Side-chain replacements in an antibody Fv against a bacterial predicted transcriptional regulator

The target was a predicted transcriptional regulator from bacteria, or possibly one domain of it: MYFDQKEFGKRLKEIRMVHGLTQEKLAEELNISWDHLSKIERGARSCSIDLLIAISGYFGVSTDYLLTGKEMSKERNRILSVIRDLTEIAQSL

The starting antibody Fv, numbered sequentially along each chain, was: VH: QVQLQESGPGLVKPSETLSLTCTVSGGSISNNYSSWIRQPPGKGLEWIGYIFVGRLIKYNPSLKSRVTISVDTAKNQFSLNLNSVTAADTAVYYCARDTFEDISFPYYVRIMDVWGQGTPVTVSS VL: DIVMTQSPLSLPVTPGEPASMSCRSSQSLLGIDGNTRLDWYLQKPGQSPQLLIYLASTRFSGVSDRFSGSGSGTNFTLKISRVEAEDVGVYYCMQLSPSSATFGPGTKVDIK

Backbone model:
Amino acid sequence: MYFDQKEFGKRLKEIRMVHGLTQEKLAEELNISWDHLSKIERGARSCSIDLLIAISGYFGVSTDYLLTGKEMSKERNRILSVIRDLTEIAQSL
Amino acid sequence: QVQLQESGPGLVKPSETLSLTCTVSGGSISNNYSSWIRQPPGKGLEWIGYIFVGRLIKYNPSLKSRVTISVDTAKNQFSLNLNSVTAADTAVYYCARDTFEDISFPYYVRIMDVWGQGTPVTVSS
Amino acid sequence: DIVMTQSPLSLPVTPGEPASMSCRSSQSLLGIDGNTRLDWYLQKPGQSPQLLIYLASTRFSGVSDRFSGSGSGTNFTLKISRVEAEDVGVYYCMQLSPSSATFGPGTKVDIK
């Protein structure tokens, strides 16, 4: 799994624009500088974990989506399902 | 199970500061919206404001000039200060917190599902 | 600022019969995810508010299926299929957003 800083910035920009917010307004809401938000959206800077949580809570959007663009819990659930099946086979021997 | 309990003085003199604390038990205060709501006698519910991760802070515009909400993660508490009170601030004060419910990836919703029992505050000479 | 209104403000009910109440918002509560963020609360006499319905129509965990919510945009309805004595109290609708929370004035439900 890789963090793509440019794709993160693109997803954040898209969410912001759908909500009708300027960079300046969103920066104010998140209590960060306009410059910092601009750099994050362009992929020139990563965001802190605290800021990621604030972004997720502000928009009601999962951190999995913000970080990766996909639902990581599906992959974990698939792995857990395979483990359960193997466990059942072992117990029937 | 998460429980919220308001505490503070039940009587405050006019022009003074009302200070209340909400203590959270059975769960962490971190990464949850922490809210204050009040209800004057015989009247409806009025949202006061919230704080989230120490970064997102919003107040009811009618109270914004007088209100401060803060969090103390070490004590698992959040607080309300309301300055320059008058008789109009007499109410039952509730603390509440939101949880996040999944809906459809990537979205989830805040629901204000955990409330304290409320603490009555009277503003009187 | 979003204004929430409710009607009726007082609703006398007969046990065993259905009841219905309305909520209206001054702006659409439809989110970008297609869900309408309108919640319903019941405050029984002497108690804290308790969540009944969220997203206009989703029952909260443990809430009786006698309660149902409907509506979208700006007009919402809460229905009780068969009123019981424990349903007495004040019902509030609420919008919850990143910028604010706004309660309606409440519908007081009493037994006739």
């Amino acid at each position: 799994m890789y963090f793509d800083q440019k794709e993160f910035g693109k997803r954040l920009k898209e969410i912001r624009m759908v909500h009708g917010l300027t960079q300046e307004k969103l920066a104010e809401e998140l209590n960060i500088s306009w410059d910092h938000l601009s750099k994050i959206e362009r992929g020139a800077r990563s965001c802190s974990i605290d800021l990621l949580i604030a972004i997720s809570g502000y928009f009601g959007v999962s951190t999995d989506y913000l970080l990766t663009g996909k639902e990581m819990s599906k992959e974990r659930n698939r792995i857990l399902s395979v483990i359960r099946d193997l466990t059942e086979i072992a117990q029937s021997l | 199970q998460v429980q919220l309990q308001e505490s503070g003085p039940g009587l405050v003199k006019p022009s003074e500061t009302l200070s209340l604390t909400c203590t959270v038990s059975g769960g962490s205060i971190s990464n949850n919206y922490s809210s204050w709501i009040r209800q004057p006698p015989g009247k409806g519910l009025e949202w006061i404001g919230y704080i989230f991760v120490g970064r997102l802070i919003k107040y009811n515009p009618s109270l914004k000039s007088r209100v401060t909400i803060s969090v103390d993660t070490a004590k698992n508490q959040f607080s309300l200060n309301l300055n320059s009170v008058t008789a109009a601030d007499t109410a039952v004060y509730y603390c509440a917190r939101d949880t996040f419910e999944d809906i459809s990836f990537p979205y989830y919703v805040r629901i204000m599902d955990v409330w304290g029992q409320g603490t009555p505050v009277t503003v009187s000479s | 600022d979003i204004v929430m209104t409710q009607s009726p403000l007082s609703l006398p009910v007969t046990p065993g019969e259905p009841a219905s109440m309305s909520c209206r918002s001054s702006q659409s509560l439809l989110g970008i995810d297609g869900n309408t963020r309108l919640d319903w609360y019941l405050q029984k006499p002497g108690q804290s508010p308790q969540l009944l319905i969220y997203l206009a129509s989703t029952r909260f965990s443990g809430v009786s299926d006698r309660f149902s919510g409907s509506g979208s945009g700006t007009n919402f309805t809460l229905k009780i299929s068969r009123v019981e004595a424990e349903d007495v109290g004040v019902y509030y609708c609420m919008q919850l957003s990143p910028s604010s929370a706004t309660f309606g004035p409440g519908t007081k439900v009493d037994i006739k």

All structures described here were computer models, and all binding outcomes were predicted from them rather than measured.

The first mutant, heavy-chain Y33→I + R55→D + Y107→L, greatly underperformed its parent, the starting design, in silico. In the parent, Y33 lay against target G57 and hydrogen-bonded to its backbone, R55 touched target L30 and L51 and bonded to the L30 backbone, and Y107 met target V61. The mutant could not be placed reliably on the target. Shortening three contacting side chains probably cost packing, but no single replacement could be blamed.

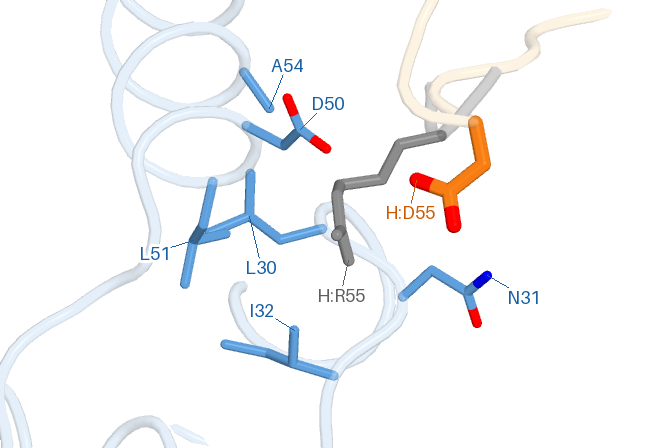
Heavy-chain R55→D is overlaid on the parent's pose, with the old side chain gray, the new one orange and target residues, including L30 and L51, blue. In every panel, a dashed line is a polar contact in that particular model; the text goes by what most predictions agree on, which may be fewer bonds.

Heavy-chain F52→V + F105→L also underperformed by a wide margin in silico. The F52 ring had covered target I53, A54 and G57, while F105 had rested against target Y65, K70 and E71. No dependable complex emerged, suggesting that at least one of these surfaces needed more than a smaller aliphatic group.

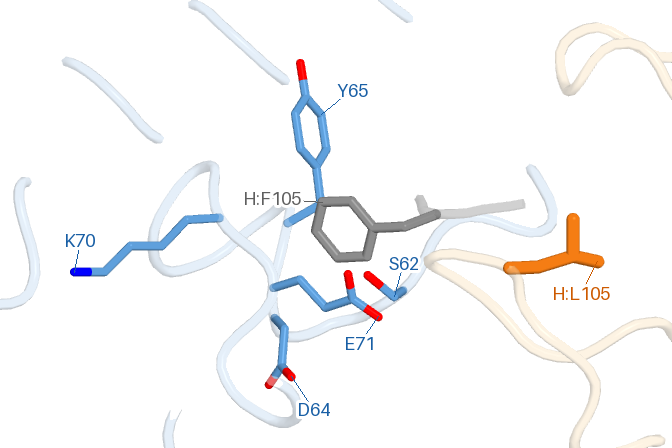
Heavy-chain F105→L is overlaid on the parent's pose beside target Y65, K70 and E71.

With heavy-chain N31→W alone, the antibody underperformed in silico. Asparagine and tryptophan both touched only target I53, so the added bulk found no new partner. The contacts did not otherwise explain the decline.

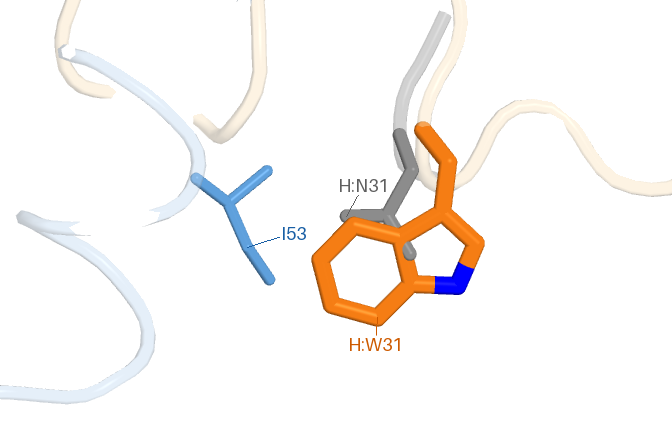
Heavy-chain N31→W appears beside target I53, with the parent overlaid on the mutant's pose.

Heavy-chain F52→S + L56→V + F105→I underperformed severely in silico. Besides removing two rings, it shortened L56, which had fitted among target L30, A54 and Y58. Its binding mode was uncertain, plausibly because too much hydrophobic surface disappeared at once.

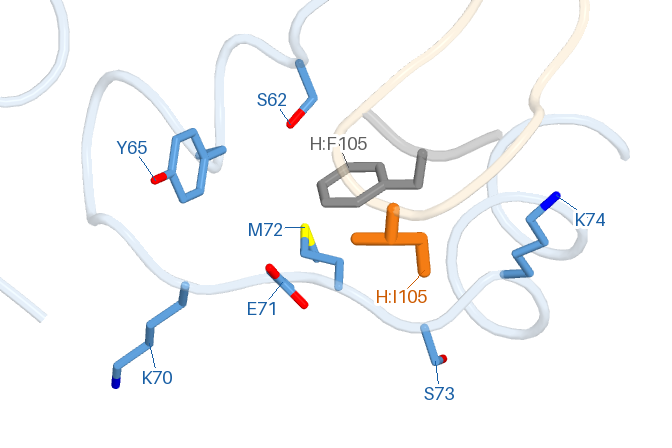
Heavy-chain F105→I is shown near target Y65, K70 and E71.

The pair heavy-chain L56→Y + Y108→K underperformed the parent in silico. Y108 had lain along target G60, V61 and S62, hydrogen-bonding to target S56 and, backbone to backbone, to G60. Lysine may have replaced that ring poorly, or tyrosine may have crowded the leucine's site, but there was no trustworthy model to decide between them.

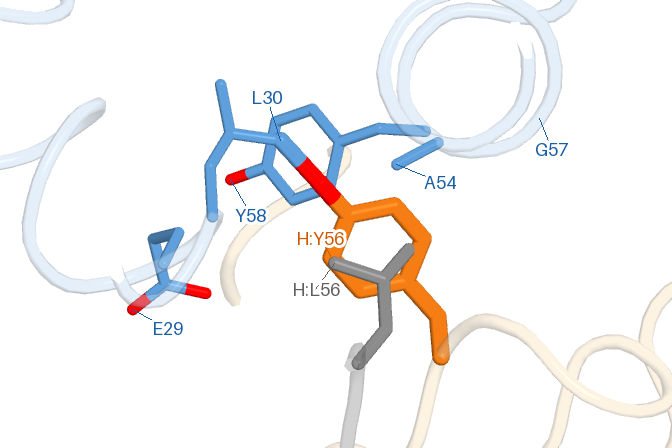
Heavy-chain L56→Y is shown among target L30, A54 and Y58.

Heavy-chain F105→W outperformed the parent in silico and was carried forward. Tryptophan kept the contacts with target Y65, K70 and E71, extended them to D64 and G69, and formed hydrogen bonds with target S62 and D64. An indole is broader than a phenyl ring and carries an NH donor, which probably suited a site combining an aromatic surface with oxygen acceptors.

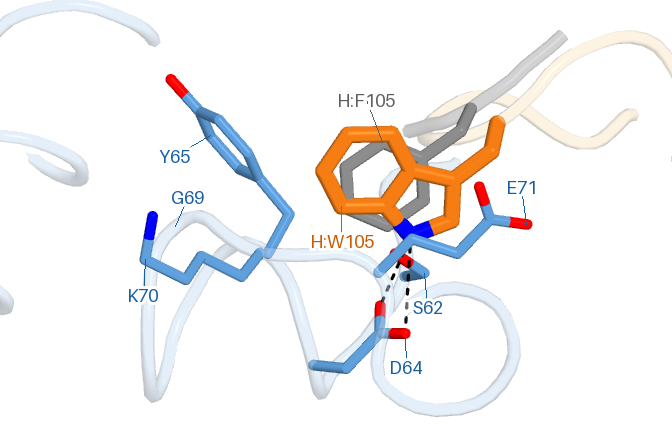
Heavy-chain F105→W is shown with target S62, D64, Y65 and G69 to E71.

Against this new parent, heavy-chain L56→V + F100→Y underperformed greatly in silico. L56 had reached target L30, A54 and Y58, and F100 had touched target G57. The mutant gave no reliable arrangement. Valine may have been too short, or the tyrosine hydroxyl awkward to bury, and the two effects were not separated.

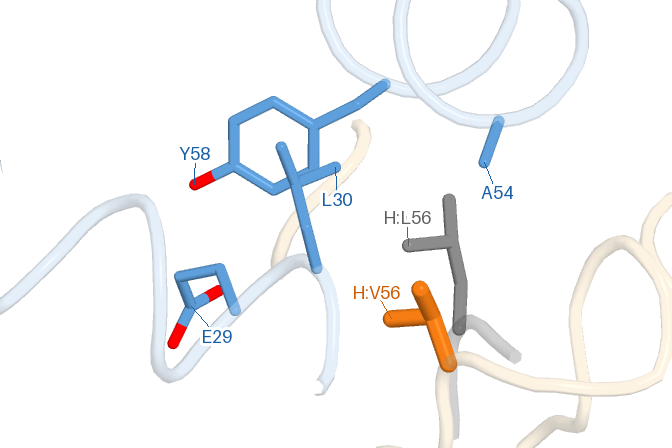
Heavy-chain L56→V is overlaid on the parent's pose near target L30, A54 and Y58.

Heavy-chain F52→L + light-chain I32→V + light-chain P98→S underperformed in silico. The light-chain positions kept their partners, target V18 and H19 for residue 32 and target Y58 for residue 98. Heavy-chain L52, however, retained only target I53, giving up A54 and G57. Nearby, heavy-chain V53 lost target A54, and heavy-chain R55 lost its packing with target L30 and a hydrogen bond to the target N31 backbone. These losses pointed toward F52→L without isolating it: alanine and glycine leave a shallow face on a helix, which a flat ring can cover well.

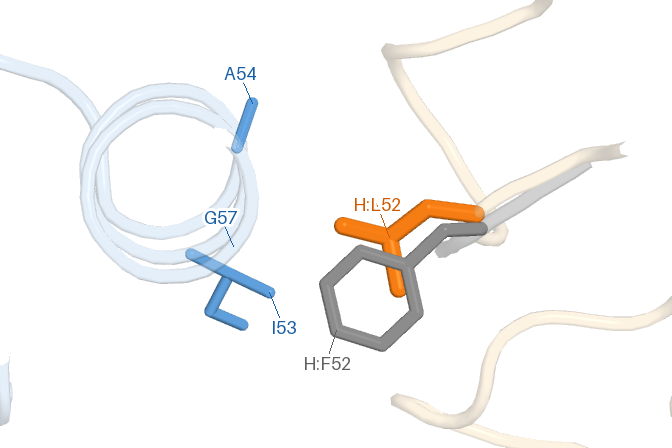
Heavy-chain F52→L appears beside target I53, A54 and G57, with the parent overlaid on the mutant's pose.

Combining heavy-chain F52→T + W105→Q gave a mutant that underperformed heavily in silico. Smaller polar groups replaced both the ring over target A54 and G57 and the indole beside target Y65, and no convincing complex was obtained. Although both new residues can form hydrogen bonds, that apparently did not compensate for the lost aromatic area.

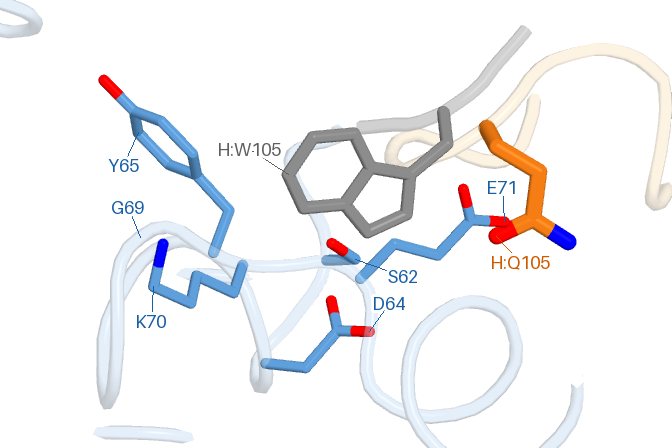
Heavy-chain W105→Q is overlaid on the parent's pose near target S62, D64 and Y65.

The single replacement heavy-chain P106→V underperformed in silico. Valine preserved the backbone hydrogen bond with target S62 and the contact with Y65, but no longer touched V61. The adjacent heavy-chain W105 lost target G69 and exchanged its hydrogen bonds to S62 and D64 for a backbone bond to S62. Proline restricts backbone rotation, so it may have held the CDR-H3 loop in a shape that positioned the tryptophan.

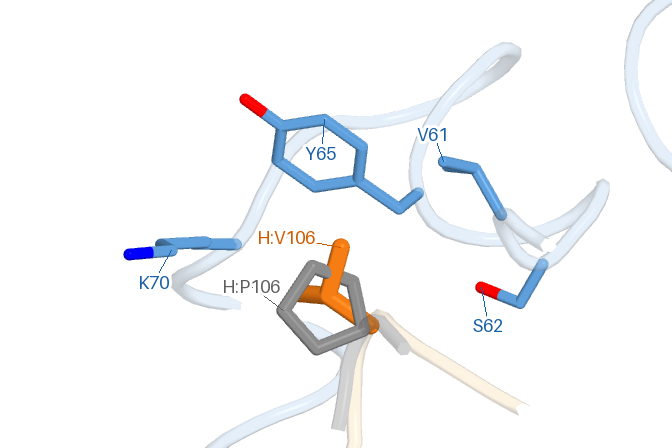
Heavy-chain P106→V is shown with target V61, S62, Y65 and K70.

Light-chain S99→R roughly matched the parent in silico and was not kept. Serine had made no steady target contact, whereas arginine brought a positive charge close to the similarly charged target K25. Heavy-chain F100 also lost contact with target G57, but neither change appeared to matter much.

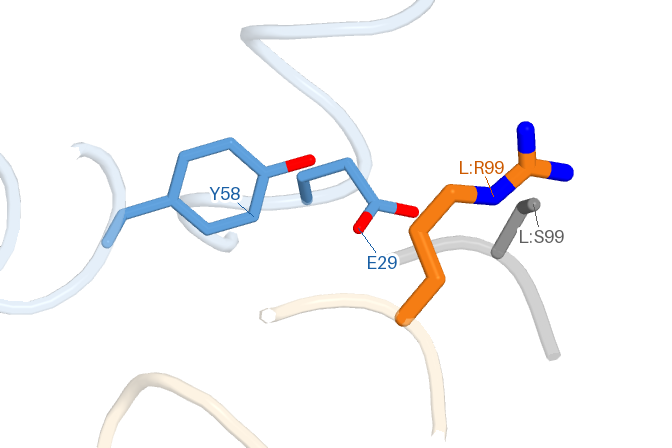
Light-chain S99→R is shown with target E29 and Y58.

Heavy-chain F52→R + light-chain P98→Y underperformed sharply in silico. The position of the antibody was unresolved. A charge over the nonpolar target I53, A54 and G57 would be costly to bury, although a bulky tyrosine might also have fitted poorly where proline had met target Y58.

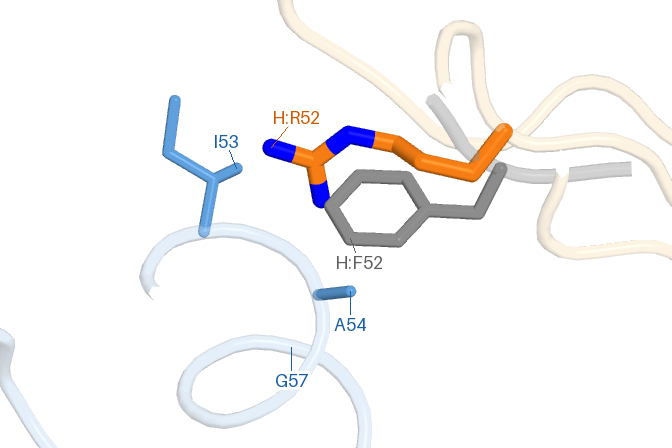
Heavy-chain F52→R is overlaid on the parent's pose beside target I53, A54 and G57.

In silico, heavy-chain L56→M + Y108→S likewise underperformed by a large margin. No credible pose was found. Serine was probably too small to cover target G60 to S62 as Y108 had, and flexible methionine may have filled the space among target L30, A54 and Y58 less well than leucine.

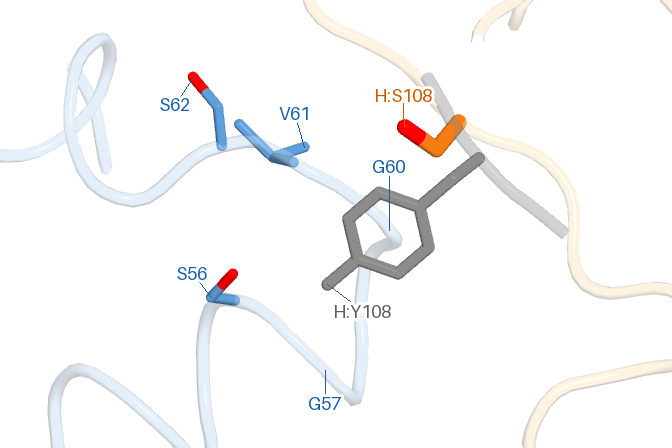
Heavy-chain Y108→S is shown with target S56, G57 and G60 to S62.

Heavy-chain W105→K underperformed the parent in silico. Lysine lost all of the tryptophan's contacts and touched only target S73. It formed no salt bridge with target D64 or E71, suggesting that this site rewarded a broad ring more than a complementary charge.

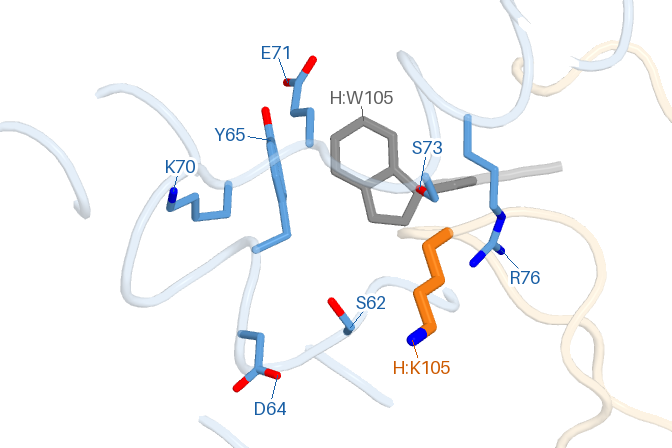
Heavy-chain W105→K is shown near target D64, Y65, E71 and S73.

The mutant heavy-chain V53→I + Y108→F outperformed the parent in silico and took its place. Isoleucine kept the valine's contacts with target I53 and A54 and added D50. Phenylalanine retained the backbone bond with target G60 and lay against G57, G60 and V61, but lacked the tyrosine's hydrogen bonds to S56 and G57. Heavy-chain W105 also lost its hydrogen bonds and its contact with target D64. Improved nonpolar packing may have outweighed these losses, though neither replacement was tested alone.

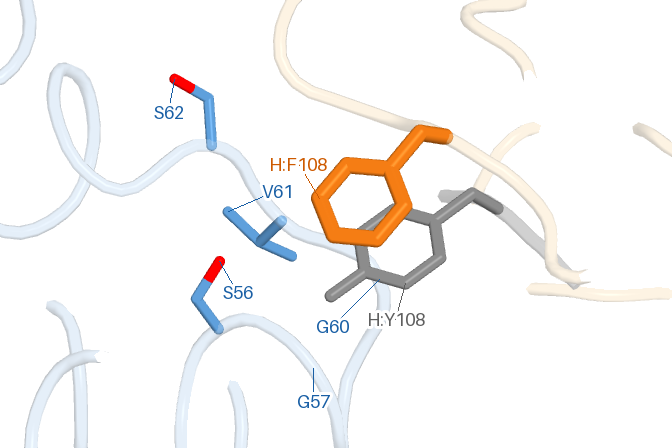
Heavy-chain Y108→F is shown with target S56, G57 and G60 to S62.

Light-chain I32→V, now on its own, outperformed the parent in silico and was retained. Valine touched target V18 and H19 just as isoleucine had, so the local contacts did not explain the gain. Elsewhere, heavy-chain W105 recovered its bonds to target S62 and D64 and its packing against D64, perhaps through a small shift in how the antibody sat. The earlier triple mutant had included this same replacement, showing how a combination can hide a useful change.

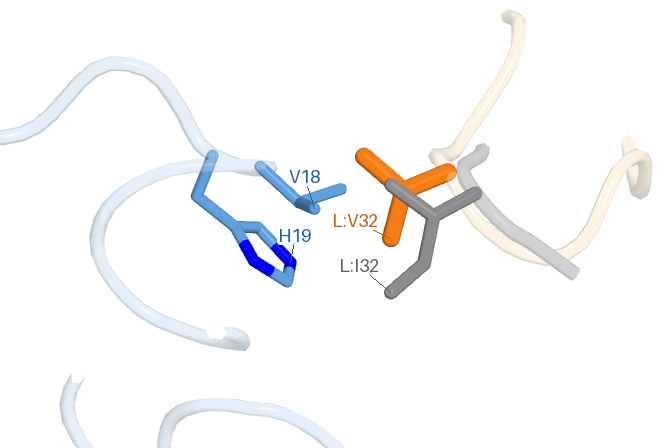
Light-chain I32→V is shown beside target V18 and H19.

The reversion heavy-chain W105→F underperformed in silico. Phenylalanine touched target S62, Y65 and E71, but lost both hydrogen bonds and the contacts with D64, G69 and K70. Tryptophan was thus preferred in two different backgrounds, probably for both its size and its donor group.

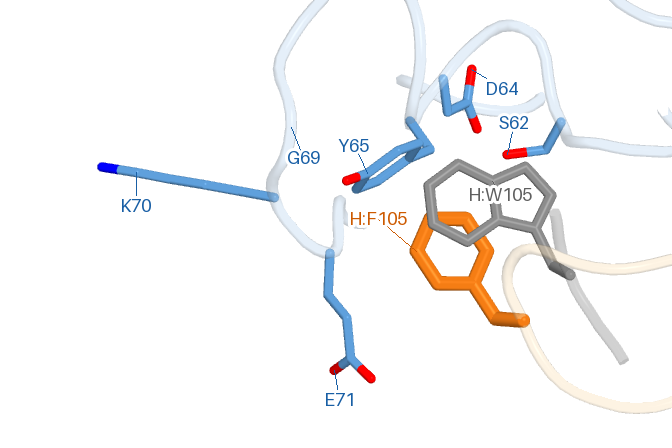
Heavy-chain W105→F is shown with target S62, D64, Y65 and G69 to E71.

Heavy-chain N31→L + Y33→F + S34→L outperformed the parent in silico, and all three replacements were kept. L31 settled against target I53, which asparagine had only grazed. F33 stayed on target G57 without the tyrosine's hydrogen bond, and residue 34 made no steady target contact before or after. Heavy-chain K58 gained packing against target E29 and no longer lay near the like charge of target K25. A better hydrophobic match to the helix was a plausible cause, but the credit could not be divided.

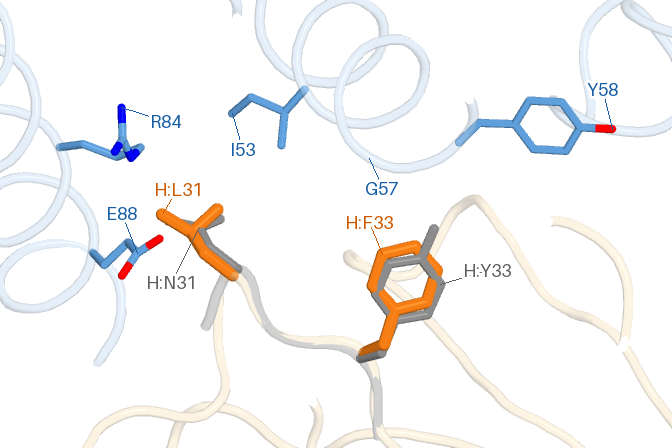
Heavy-chain N31→L and Y33→F appear near target I53, G57 and Y58, with the parent overlaid on the mutant's pose.

This mutant was the best overall and far outperformed the starting design in silico, with a confidently modeled interface. It carried heavy-chain N31→L + Y33→F + S34→L + V53→I + F105→W + Y108→F and light-chain I32→V.

Its sequence was: VH: QVQLQESGPGLVKPSETLSLTCTVSGGSISLNFLSWIRQPPGKGLEWIGYIFIGRLIKYNPSLKSRVTISVDTAKNQFSLNLNSVTAADTAVYYCARDTFEDISWPYFVRIMDVWGQGTPVTVSS VL: DIVMTQSPLSLPVTPGEPASMSCRSSQSLLGVDGNTRLDWYLQKPGQSPQLLIYLASTRFSGVSDRFSGSGSGTNFTLKISRVEAEDVGVYYCMQLSPSSATFGPGTKVDIK

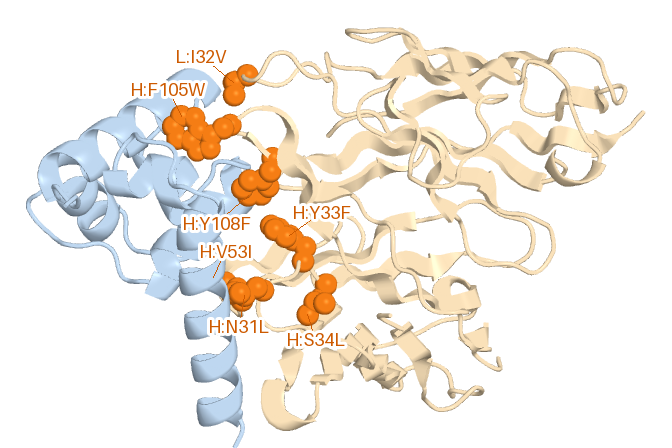
The final complex shows the target in pale blue, the antibody in pale orange and the side chains that differ from the start as orange spheres.

The predictions favored a largely hydrophobic heavy-chain surface. Heavy-chain L31, F33, F52, I53 and L56 covered the target helix from I53 to Y58, flanked by heavy-chain R55 and by a salt bridge from heavy-chain K58 to target E29. Along the target stretch from G60 to E71, the models preferred tryptophan at heavy-chain 105 for packing and hydrogen bonding, a rigid proline at 106 and an aromatic ring at 108, with the latter two positions bonding backbone to backbone with the target. Compact nonpolar residues served at light-chain 32 and 98, and the hydroxyls at heavy-chain 33 and 108 appeared dispensable.

In the heavy chain, the predictions disfavored tryptophan at 31, lysine or a smaller ring at 105, and valine at 106. They also argued against replacing F52 or L56 or removing the ring at 108, although that evidence came only from mutants with several replacements.